The starting design is an antibody Fv directed at a bacterial protein with a FeoC-type helix-turn-helix transcriptional regulator domain.

Target sequence: MILTDIQVYLEKCGKISLAELALHFQMDANAMRPLLKRLIHKGRIRLMTGEKCTNCCNCASEMIEFYEWVGLSHS

Starting design: VH: QVQLVQSGAEVKKPGASVKVSCKAFGYTFTDFAIHWVRQAPGQGLEWVGWIDPDDGSTRYAQKFQGRVTMTRDTSISTAYMELSRLRSDDTAVYYCARPIEEEPLALGSWGQGTMVTVSS VL: DIQMTQSPSSVSASVGDRVTIACQASQYINILVNWYQQRPGKAPQLLIYKASTLQSGVPSRFSGSGSGTDFTLTINSLQPEDFATYYCQQGYNLSLTFGGGTKLEIK

Structure prediction before any mutation:
């Protein structure tokens, strides 16, 4: 049930950060990771990590976990 | 250890159907997708399709749409690929494969292959 | 579908040589290319995923690089067991597509 709801939402979004997923589902981010891992194994989504500079004068790299839909989108 | 074991070689006439099986060992069958990839003699690799064994959802390459059916039996951890209206250019080795944990479209475990020969 | 153009189609080389195989995607695919080795009569085996990450158990003489559309597989100091056919594969979206293969032959 919750796994299907997450899958449907990710298909709609295409690409979304772990932080935004956690906010949307009102779940702890660490509690979401195992559910997202199951969707990765099923071939629905992939994990990507990216760097985000939050300060131009002294750039501190912030690794952002985000997930992308790998299936075909509905039209 | 993850292992995928396929059914034996098949010889078919044009117009017939073939059903290849792929039995999974060493992991929870419903947790990972199963892909099917074929290789004609002396040729490269061609993706046929994908099944989610948990809910039975499938995607097929456009070339095979309408001729291929992928199914599974979760009670025996086995995936199936059925190809109908066979023609001589369907002669190939058919592989099942499972993705690695880290990346959904990287195929880390492969079956030994099933030779399907279509001849008059 | 995303086309994967692989070159060369064959290479003759000696044990100890360094070989580079190229793969080009018909569109942007980020780093989402995978590389496989296939020995005669055997199933393919994954060597590298996400352009540069070695699969567990793959010798360090294999390396991959590239992003966007242009990717390479490099084999440093060829060993006898490395004579096989190599395939690139886009793992960007479904309808997986493979390069035409590169046959690495002993000279």
């Amino acid at each position: 049930m919750i796994l299907t709801d997450i899958q449907v939402y990710l298909e709609k979004c295409g690409k979304i950060s772990l932080a935004e997923l956690a906010l949307h589902f009102q779940m702890d981010a660490n509690a979401m990771r195992p559910l997202l891992k199951r969707l990765i194994h099923k071939g629905r989504i992939r994990l990507m990590t990216g760097e985000k500079c939050t300060n131009c004068c002294n750039c501190a790299s912030e690794m952002i976990e985000f997930y992308e839909w790998v299936g075909l989108s509905h039209s | 250890q993850v292992q995928l074991v396929q059914s034996g070689a098949e010889v078919k006439k044009p117009g017939a159907s073939v059903k290849v099986s792929c039995k999974a060992f060493g992991y929870t069958f419903t947790d990972f997708a199963i892909h099917w990839v074929r290789q004609a003699p002396g040729q490269g690799l061609e993706w046929v399709g994908w099944i989610d064994p948990d809910d039975g959802s499938t995607r097929y390459a456009q070339k095979f749409q309408g001729r291929v059916t992928m199914t599974r039996d979760t009670s025996i951890s086995t995936a199936y690929m059925e190809l109908s209206r066979l023609r001589s250019d369907d002669t190939a080795v058919y592989y099942c494969a499972r993705p690695i944990e880290e990346e959904p479209l990287a195929l880390g475990s492969w079956g030994q292959g099933t030779m399907v020969t279509v001849s008059s | 579908d995303i086309q994967m153009t692989q070159s060369p189609s064959s290479v003759s080389a000696s044990v100890g040589d360094r070989v580079t195989i190229a793969c080009q995607a018909s569109q942007y695919i980020n780093i989402l290319v995978n590389w496989y080795q296939q020995r005669p009569g055997k199933a393919p085996q994954l060597l590298i995923y996400k352009a540069s990450t070695l699969q567990s158990g793959v010798p360090s003489r294999f390396s991959g690089s590239g992003s966007g559309t242009d990717f390479t597989l490099t084999i440093n100091s060829l060993q006898p067991e490395d004579f096989a056919t190599y395939y690139c594969q886009q793992g960007y979206n479904l309808s997986l597509t493979f390069g035409g293969g590169t046959k690495l032959e002993i000279k």

Binder residues carry H: for the heavy chain or L: for the light chain, and target residues have no prefix. Numbering runs sequentially along each chain. All structures are computed, and every effect reported rests on a prediction of the interface, not on a measurement.

The heavy chain sits over the end of a target helix and the loop after it. H:Phe32 and H:Glu101 lie against His41, while H:Asp52, H:Asp54 and H:Asp55 in CDR-H2 form salt bridges with the basic pair Lys42 and Arg44. CDR-H3 and the light chain meet around Arg46 and reach toward Val70 and Gly71.

Round 1. What do H:Pro99 to Asn and L:Leu94 to Gln do, when the proline only grazes His41 and the leucine rests on Gly71?

Result: The pair is predicted to be helpful and becomes the parent sequence, the basis for further edits. H:Asn99 hydrogen bonds to the His41 backbone. L:Gln94 bonds to the Gly43 backbone, pairs main chains with Val70, and lies against Val70 and Gly71. Amides probably suit this exposed backbone, though the credit cannot be divided.

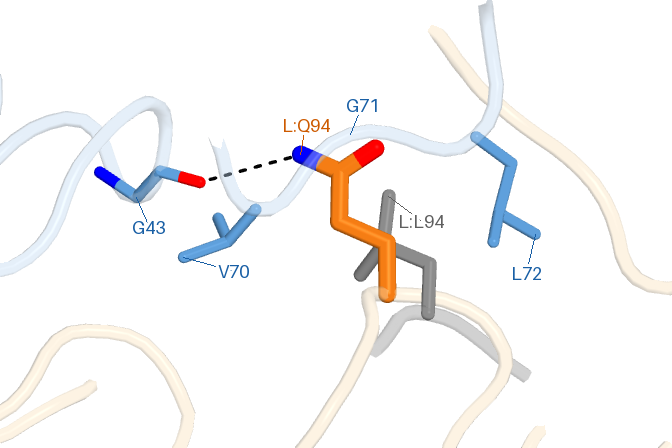
L:Leu94 to Gln near Gly43, Val70 and Gly71, with the old side chain gray, the new one orange and target residues blue. The close-ups each come from a single predicted structure, whose polar contacts are dashed; some don't hold up in repeat predictions, and the text doesn't count them.

Round 2. H:Leu105 leans on Val70. What follows from H:Leu105 to Phe?

Result: It comes out behind in the prediction and is dropped. The ring still meets Val70, and the light chain gains hydrogen bonds, but H:Trp50 and H:Asp52 lose their packing against Arg44, and H:Pro104 leaves Val70. The extra bulk may displace its neighbours.

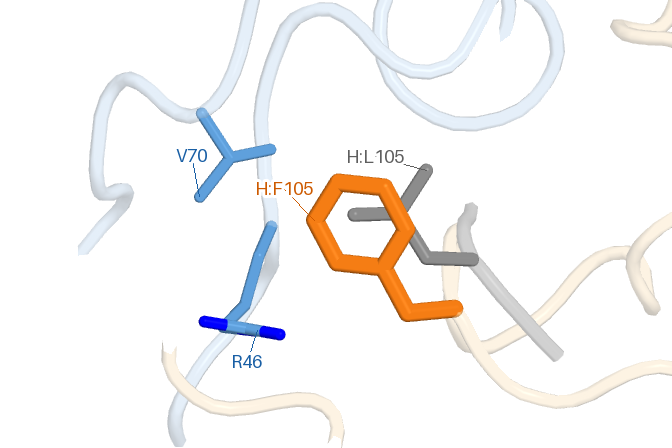
H:Leu105 to Phe, with Arg46 and Val70.

Round 3. H:Asp52 forms a salt bridge with Arg44, and L:Leu32 lies along Arg46. How do H:Asp52 to Gln and L:Leu32 to Trp fare?

Result: The predicted effect is neutral, so the parent sequence stays. H:Gln52 trades the salt bridge for a hydrogen bond and reaches Leu72, while L:Trp32 covers both Arg46 and Met48. Gains at Lys42 and losses at Val70 may roughly cancel.

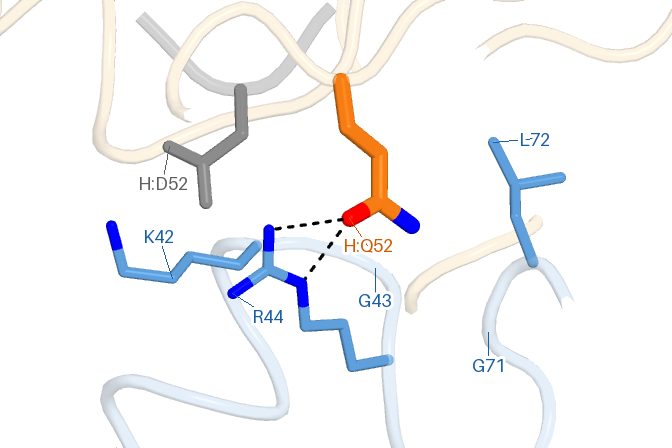
H:Asp52 to Gln among Lys42, Arg44 and Leu72.

Round 4. What about H:Pro104 to His with L:Asn93 to Asp? The proline nestles among Gly43, Arg46 and Val70, and the asparagine touches Leu72.

Result: The pair is predicted to be very harmful and is discarded. No reliable pose emerges, so new contacts are unknown. Histidine may not fit the proline's niche, but the added charge could also matter.

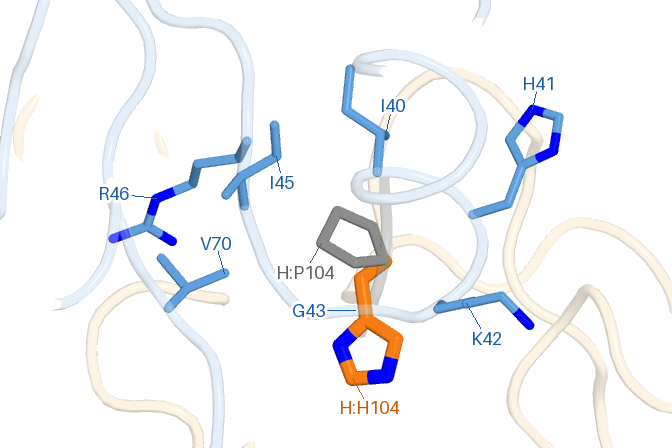
H:Pro104 to His, with Gly43, Arg46 and Val70.

Round 5. H:Thr30 bonds to Lys42 through its backbone, and H:Glu103 makes a salt bridge with Arg46. What happens with H:Thr30 to Asp and H:Glu103 to Arg?

Result: The predicted effect is strongly negative, and neither edit is kept. The binder cannot be placed with confidence. Repulsion between H:Arg103 and Arg46 is one plausible cause.

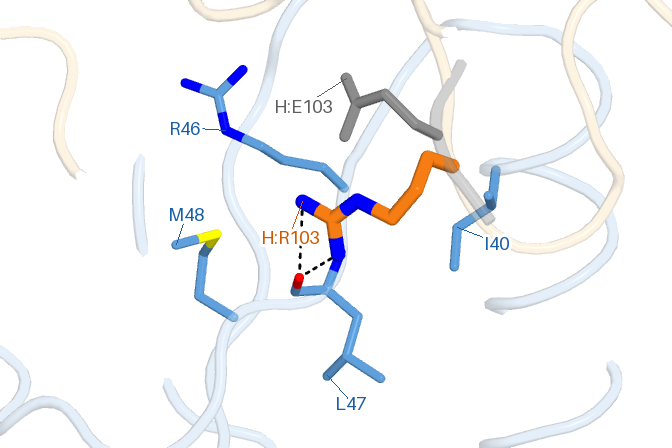
H:Glu103 to Arg near Ile40, Arg46 and Met48.

Round 6. How does H:Phe32 to Tyr combine with H:Glu103 to Ser, changing the ring on His41 and the charged partner of Arg46?

Result: This variant falls far behind in the prediction and is set aside. Its pose is uncertain, leaving the added hydroxyl, the lost charge or both as possible causes.

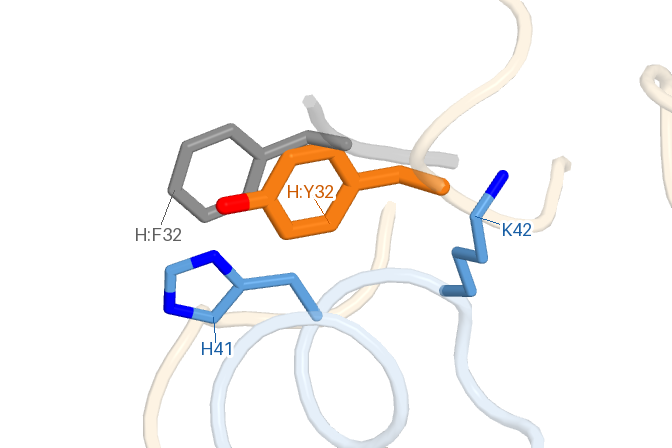
H:Phe32 to Tyr beside His41 and Lys42.

Round 7. With H:Phe32 against His41 and H:Asp52 paired with Arg44, what comes of H:Phe32 to Gln and H:Asp52 to Glu?

Result: Together they are predicted to be very harmful, and the parent sequence stands. There is no dependable pose. The charge is preserved, so the missing ring or the longer acid may be responsible.

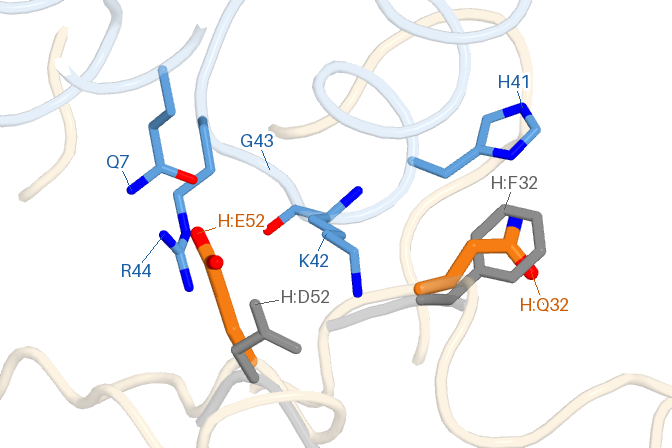
H:Asp52 to Glu and H:Phe32 to Gln, overlaid on the earlier design's pose, with His41, Lys42 and Arg44.

Round 8. H:Phe32 contacts His41, and L:Gln94 bonds to the backbones of Gly43 and Val70. What do H:Phe32 to Ile and L:Gln94 to Leu bring?

Result: A large negative effect is predicted, and both are dropped. H:Ile32 still touches His41, but L:Leu94 shifts to Leu72 and makes neither bond. This fits a useful role for the glutamine, although the ring is lost at the same time.

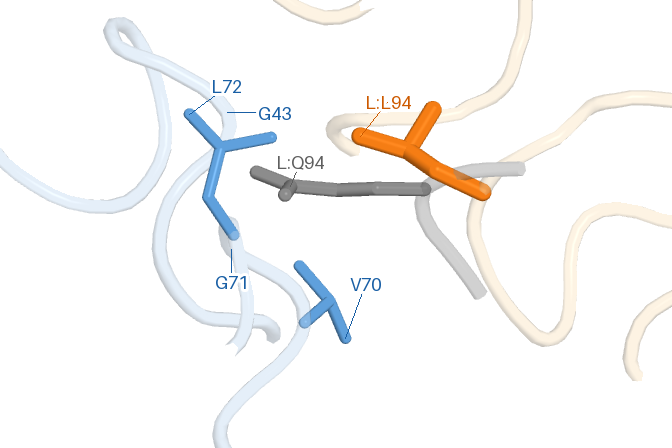
L:Gln94 to Leu, with Gly43, Val70, Gly71 and Leu72.

Round 9. H:Ala33 shares a main-chain hydrogen bond with His41, and H:Leu105 touches Val70. What is the effect of H:Ala33 to Tyr plus H:Leu105 to Phe?

Result: The pair comes out far behind in the prediction and is not kept. No trustworthy pose is found. H:Phe105 alone costs less, which suggests that tyrosine crowds the close approach of the backbones.

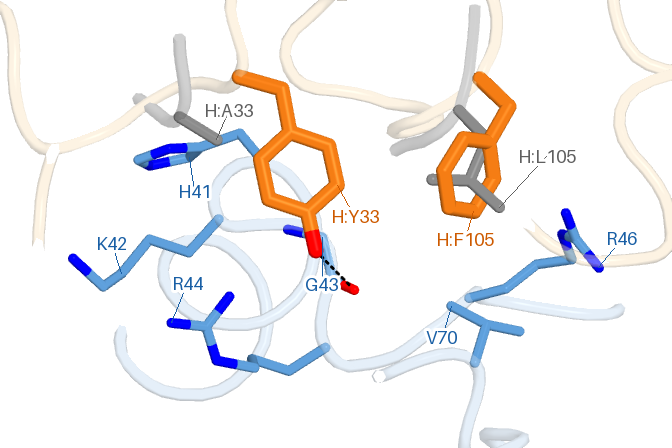
H:Ala33 to Tyr and H:Leu105 to Phe, with His41, Lys42 and Val70.

Round 10. H:Ser57 only brushes Arg44, while H:Glu101 rests on His41. Where do H:Ser57 to Asp and H:Glu101 to Pro lead?

Result: The predicted effect is positive, and both enter the parent sequence. H:Asp57 adds a salt bridge to Arg44, and H:Pro101 keeps the His41 contact. Backbone bonding to Lys42 passes from H:Thr30 to H:Asp31. Either better charge pairing or a stiffer loop could explain the gain.

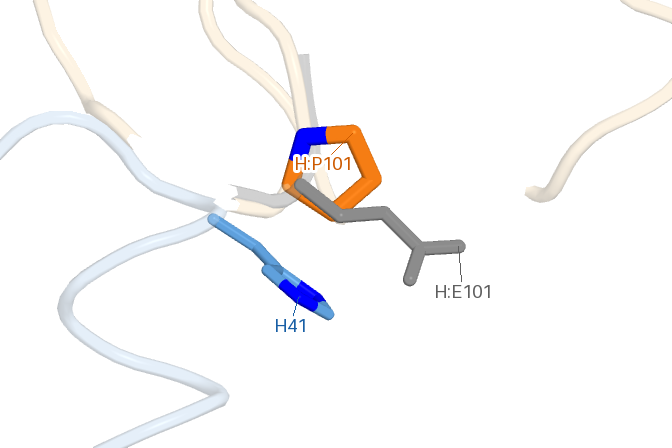
H:Glu101 to Pro beside His41.

Round 11. What of H:Arg59 to Met and L:Lys50 to Ile? The arginine skims Leu72, and the lysine hardly reaches Leu47 and Met48.

Result: They are predicted to be harmful and are left out. H:Met59 settles on Leu72, but L:Ile50 finds no steady partner, and L:Tyr92 loses its backbone bond to Arg46. That loss may outweigh the new hydrophobic contact.

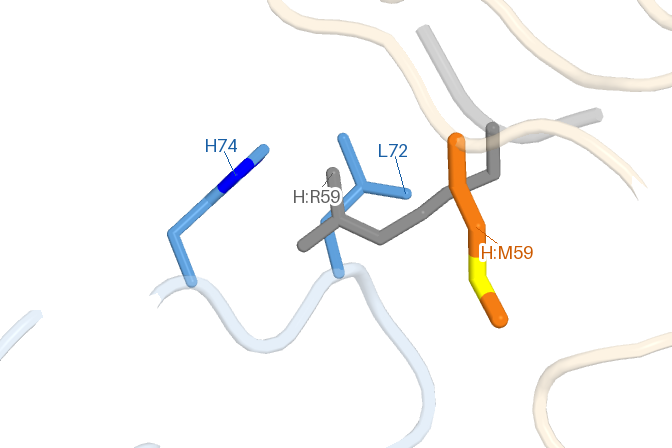
H:Arg59 to Met, with Leu72 and His74.

Round 12. H:Glu103 lies against Arg46 in a salt bridge. What does H:Glu103 to Arg do alone?

Result: The prediction puts it far behind, so the glutamate stays. H:Arg103 holds no steady target contact, and both H:Asn99 and H:Pro101 lose their hold on His41. A positive charge facing Arg46 probably unsettles the whole loop.

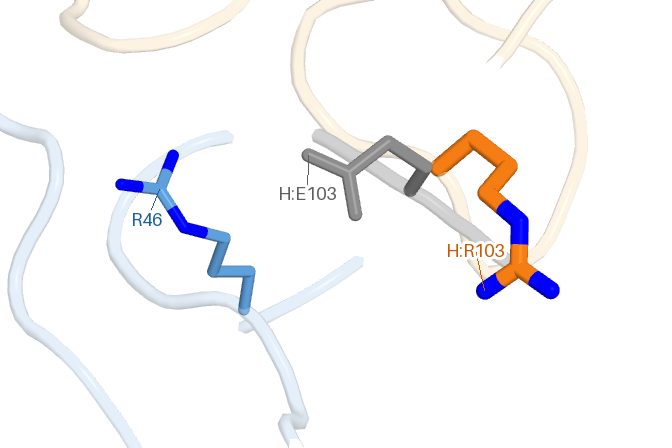
H:Glu103 to Arg, with Arg46.

Round 13. H:Asp31 pairs backbones with Lys42, and L:Leu32 touches Arg46. How do H:Asp31 to Leu and L:Leu32 to Val compare?

Result: They are predicted to be harmless but bring no gain, and are not carried forward. L:Val32 still meets Arg46. H:Leu31 loses the backbone bond, perhaps offset by one gained between H:Ala33 and His41.

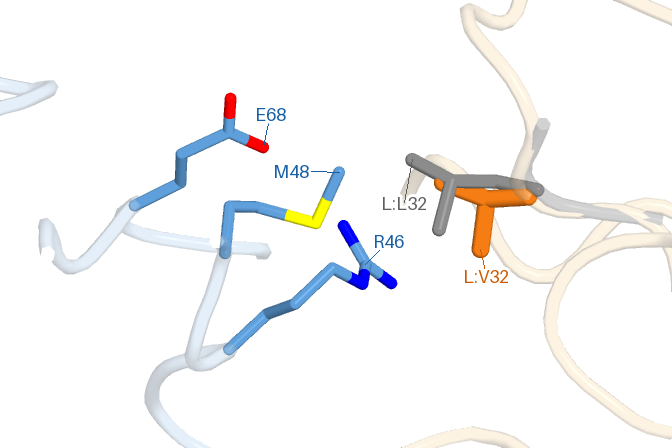
L:Leu32 to Val near Arg46, Met48 and Glu68.

Round 14. H:Pro101 sits on His41. What happens on reverting it, H:Pro101 to Glu?

Result: The two come out about level in the prediction, and the proline remains. Glutamate also lies against His41, though H:Pro104 and L:Gln94 shed some contacts. This points to H:Asp57 as the main source of the gain in round 10.

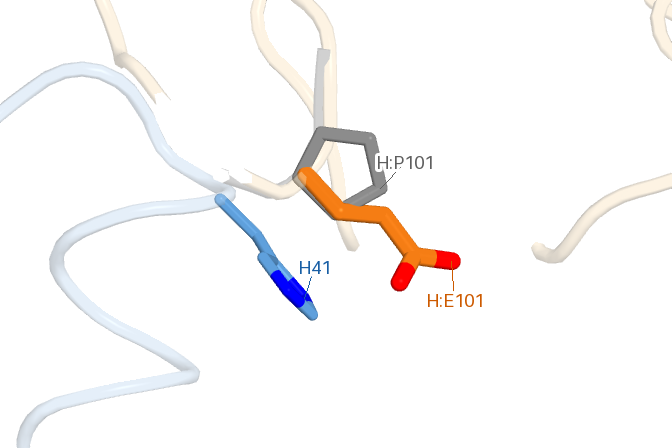
H:Pro101 to Glu beside His41.

Round 15. H:Ala33 now makes only faint contact with His41 and Lys42. What does H:Ala33 to Gly change?

Result: It comes out ahead in the prediction and joins the parent sequence. H:Gly33 forms a main-chain bond with Lys42, while H:Trp47 and L:Gln94 gain contacts with Leu72. Removing the methyl probably lets the backbone settle closer. The gain comes despite H:Arg59 nearing the like-charged Arg44, H:Glu103 losing its salt bridge and L:Gln94 losing its bond to Gly43.

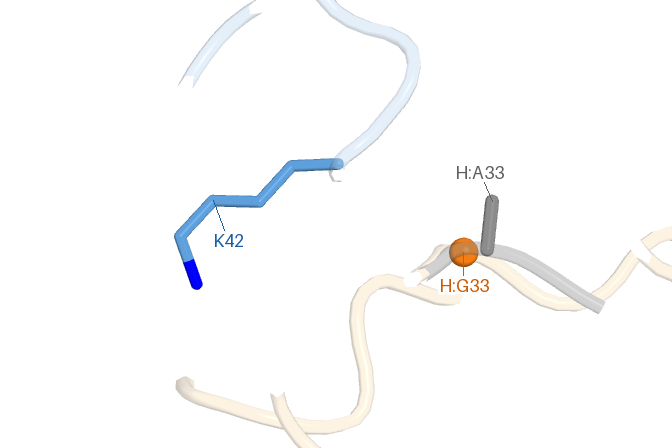
H:Ala33 to Gly beside Lys42.

Round 16. H:Asn99 bonds to the backbone of His41, and H:Pro101 rests on the same residue. How do H:Asn99 to Arg and H:Pro101 to Tyr fare?

Result: Their predicted effect is strongly negative, and neither is adopted. H:Arg99 keeps the bond, but H:Tyr101 scarcely reaches His41, and H:Asp31 and H:Gly33 lose their bonds to Lys42. The larger side chains may pry CDR-H1 away.

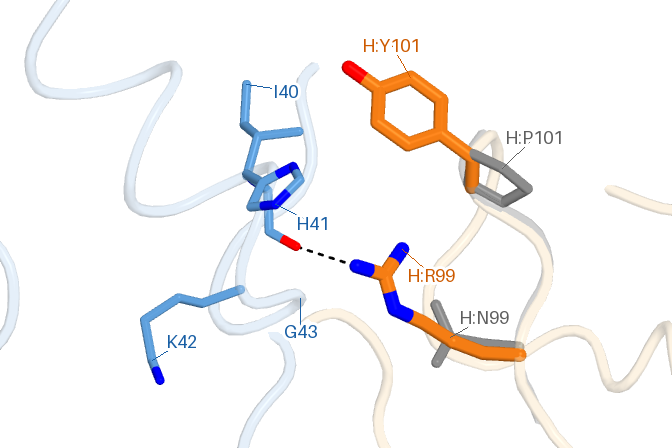
H:Asn99 to Arg and H:Pro101 to Tyr near His41 and Lys42, with the old binder overlaid on the new pose.

The best design overall comes from round 15 and is far ahead of the start in the prediction, with a confidently modelled interface. It carries H:Gly33, H:Asp57, H:Asn99, H:Pro101 and L:Gln94.

Final design: VH: QVQLVQSGAEVKKPGASVKVSCKAFGYTFTDFGIHWVRQAPGQGLEWVGWIDPDDGDTRYAQKFQGRVTMTRDTSISTAYMELSRLRSDDTAVYYCARNIPEEPLALGSWGQGTMVTVSS VL: DIQMTQSPSSVSASVGDRVTIACQASQYINILVNWYQQRPGKAPQLLIYKASTLQSGVPSRFSGSGSGTDFTLTINSLQPEDFATYYCQQGYNQSLTFGGGTKLEIK

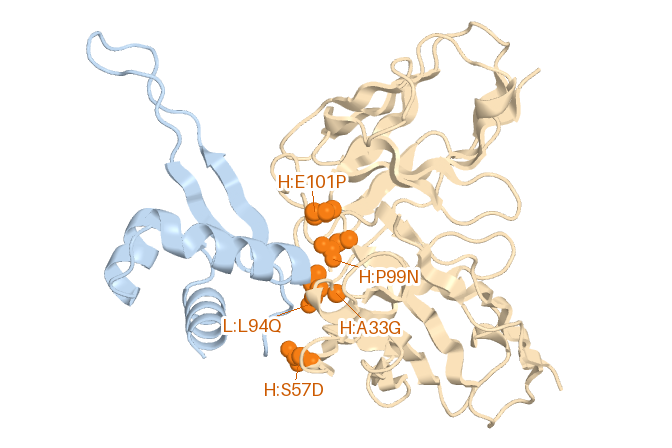
The whole final complex, with the target pale blue, the binder pale orange and side chains that differ from the start as orange spheres.

What does this target want from a binder? The predictions favor aspartates at H:52, H:54, H:55 and H:57 facing Lys42 and Arg44. They also favor close hydrogen bonding to the target backbone, with glycine at H:33 and the amides H:Asn99 and L:Gln94, which arrive as a pair. H:Phe32 on His41 and H:Pro104 between Gly43, Arg46 and Val70 look worth keeping, though neither is edited alone. L:32 and H:101 appear more tolerant.

The predictions disfavor arginine at H:103, even though the best design lacks the salt bridge there, and phenylalanine in place of H:Leu105. Paired edits also suggest avoiding bulky side chains at H:33, H:99 and H:101, where the binder closes around His41 and Lys42.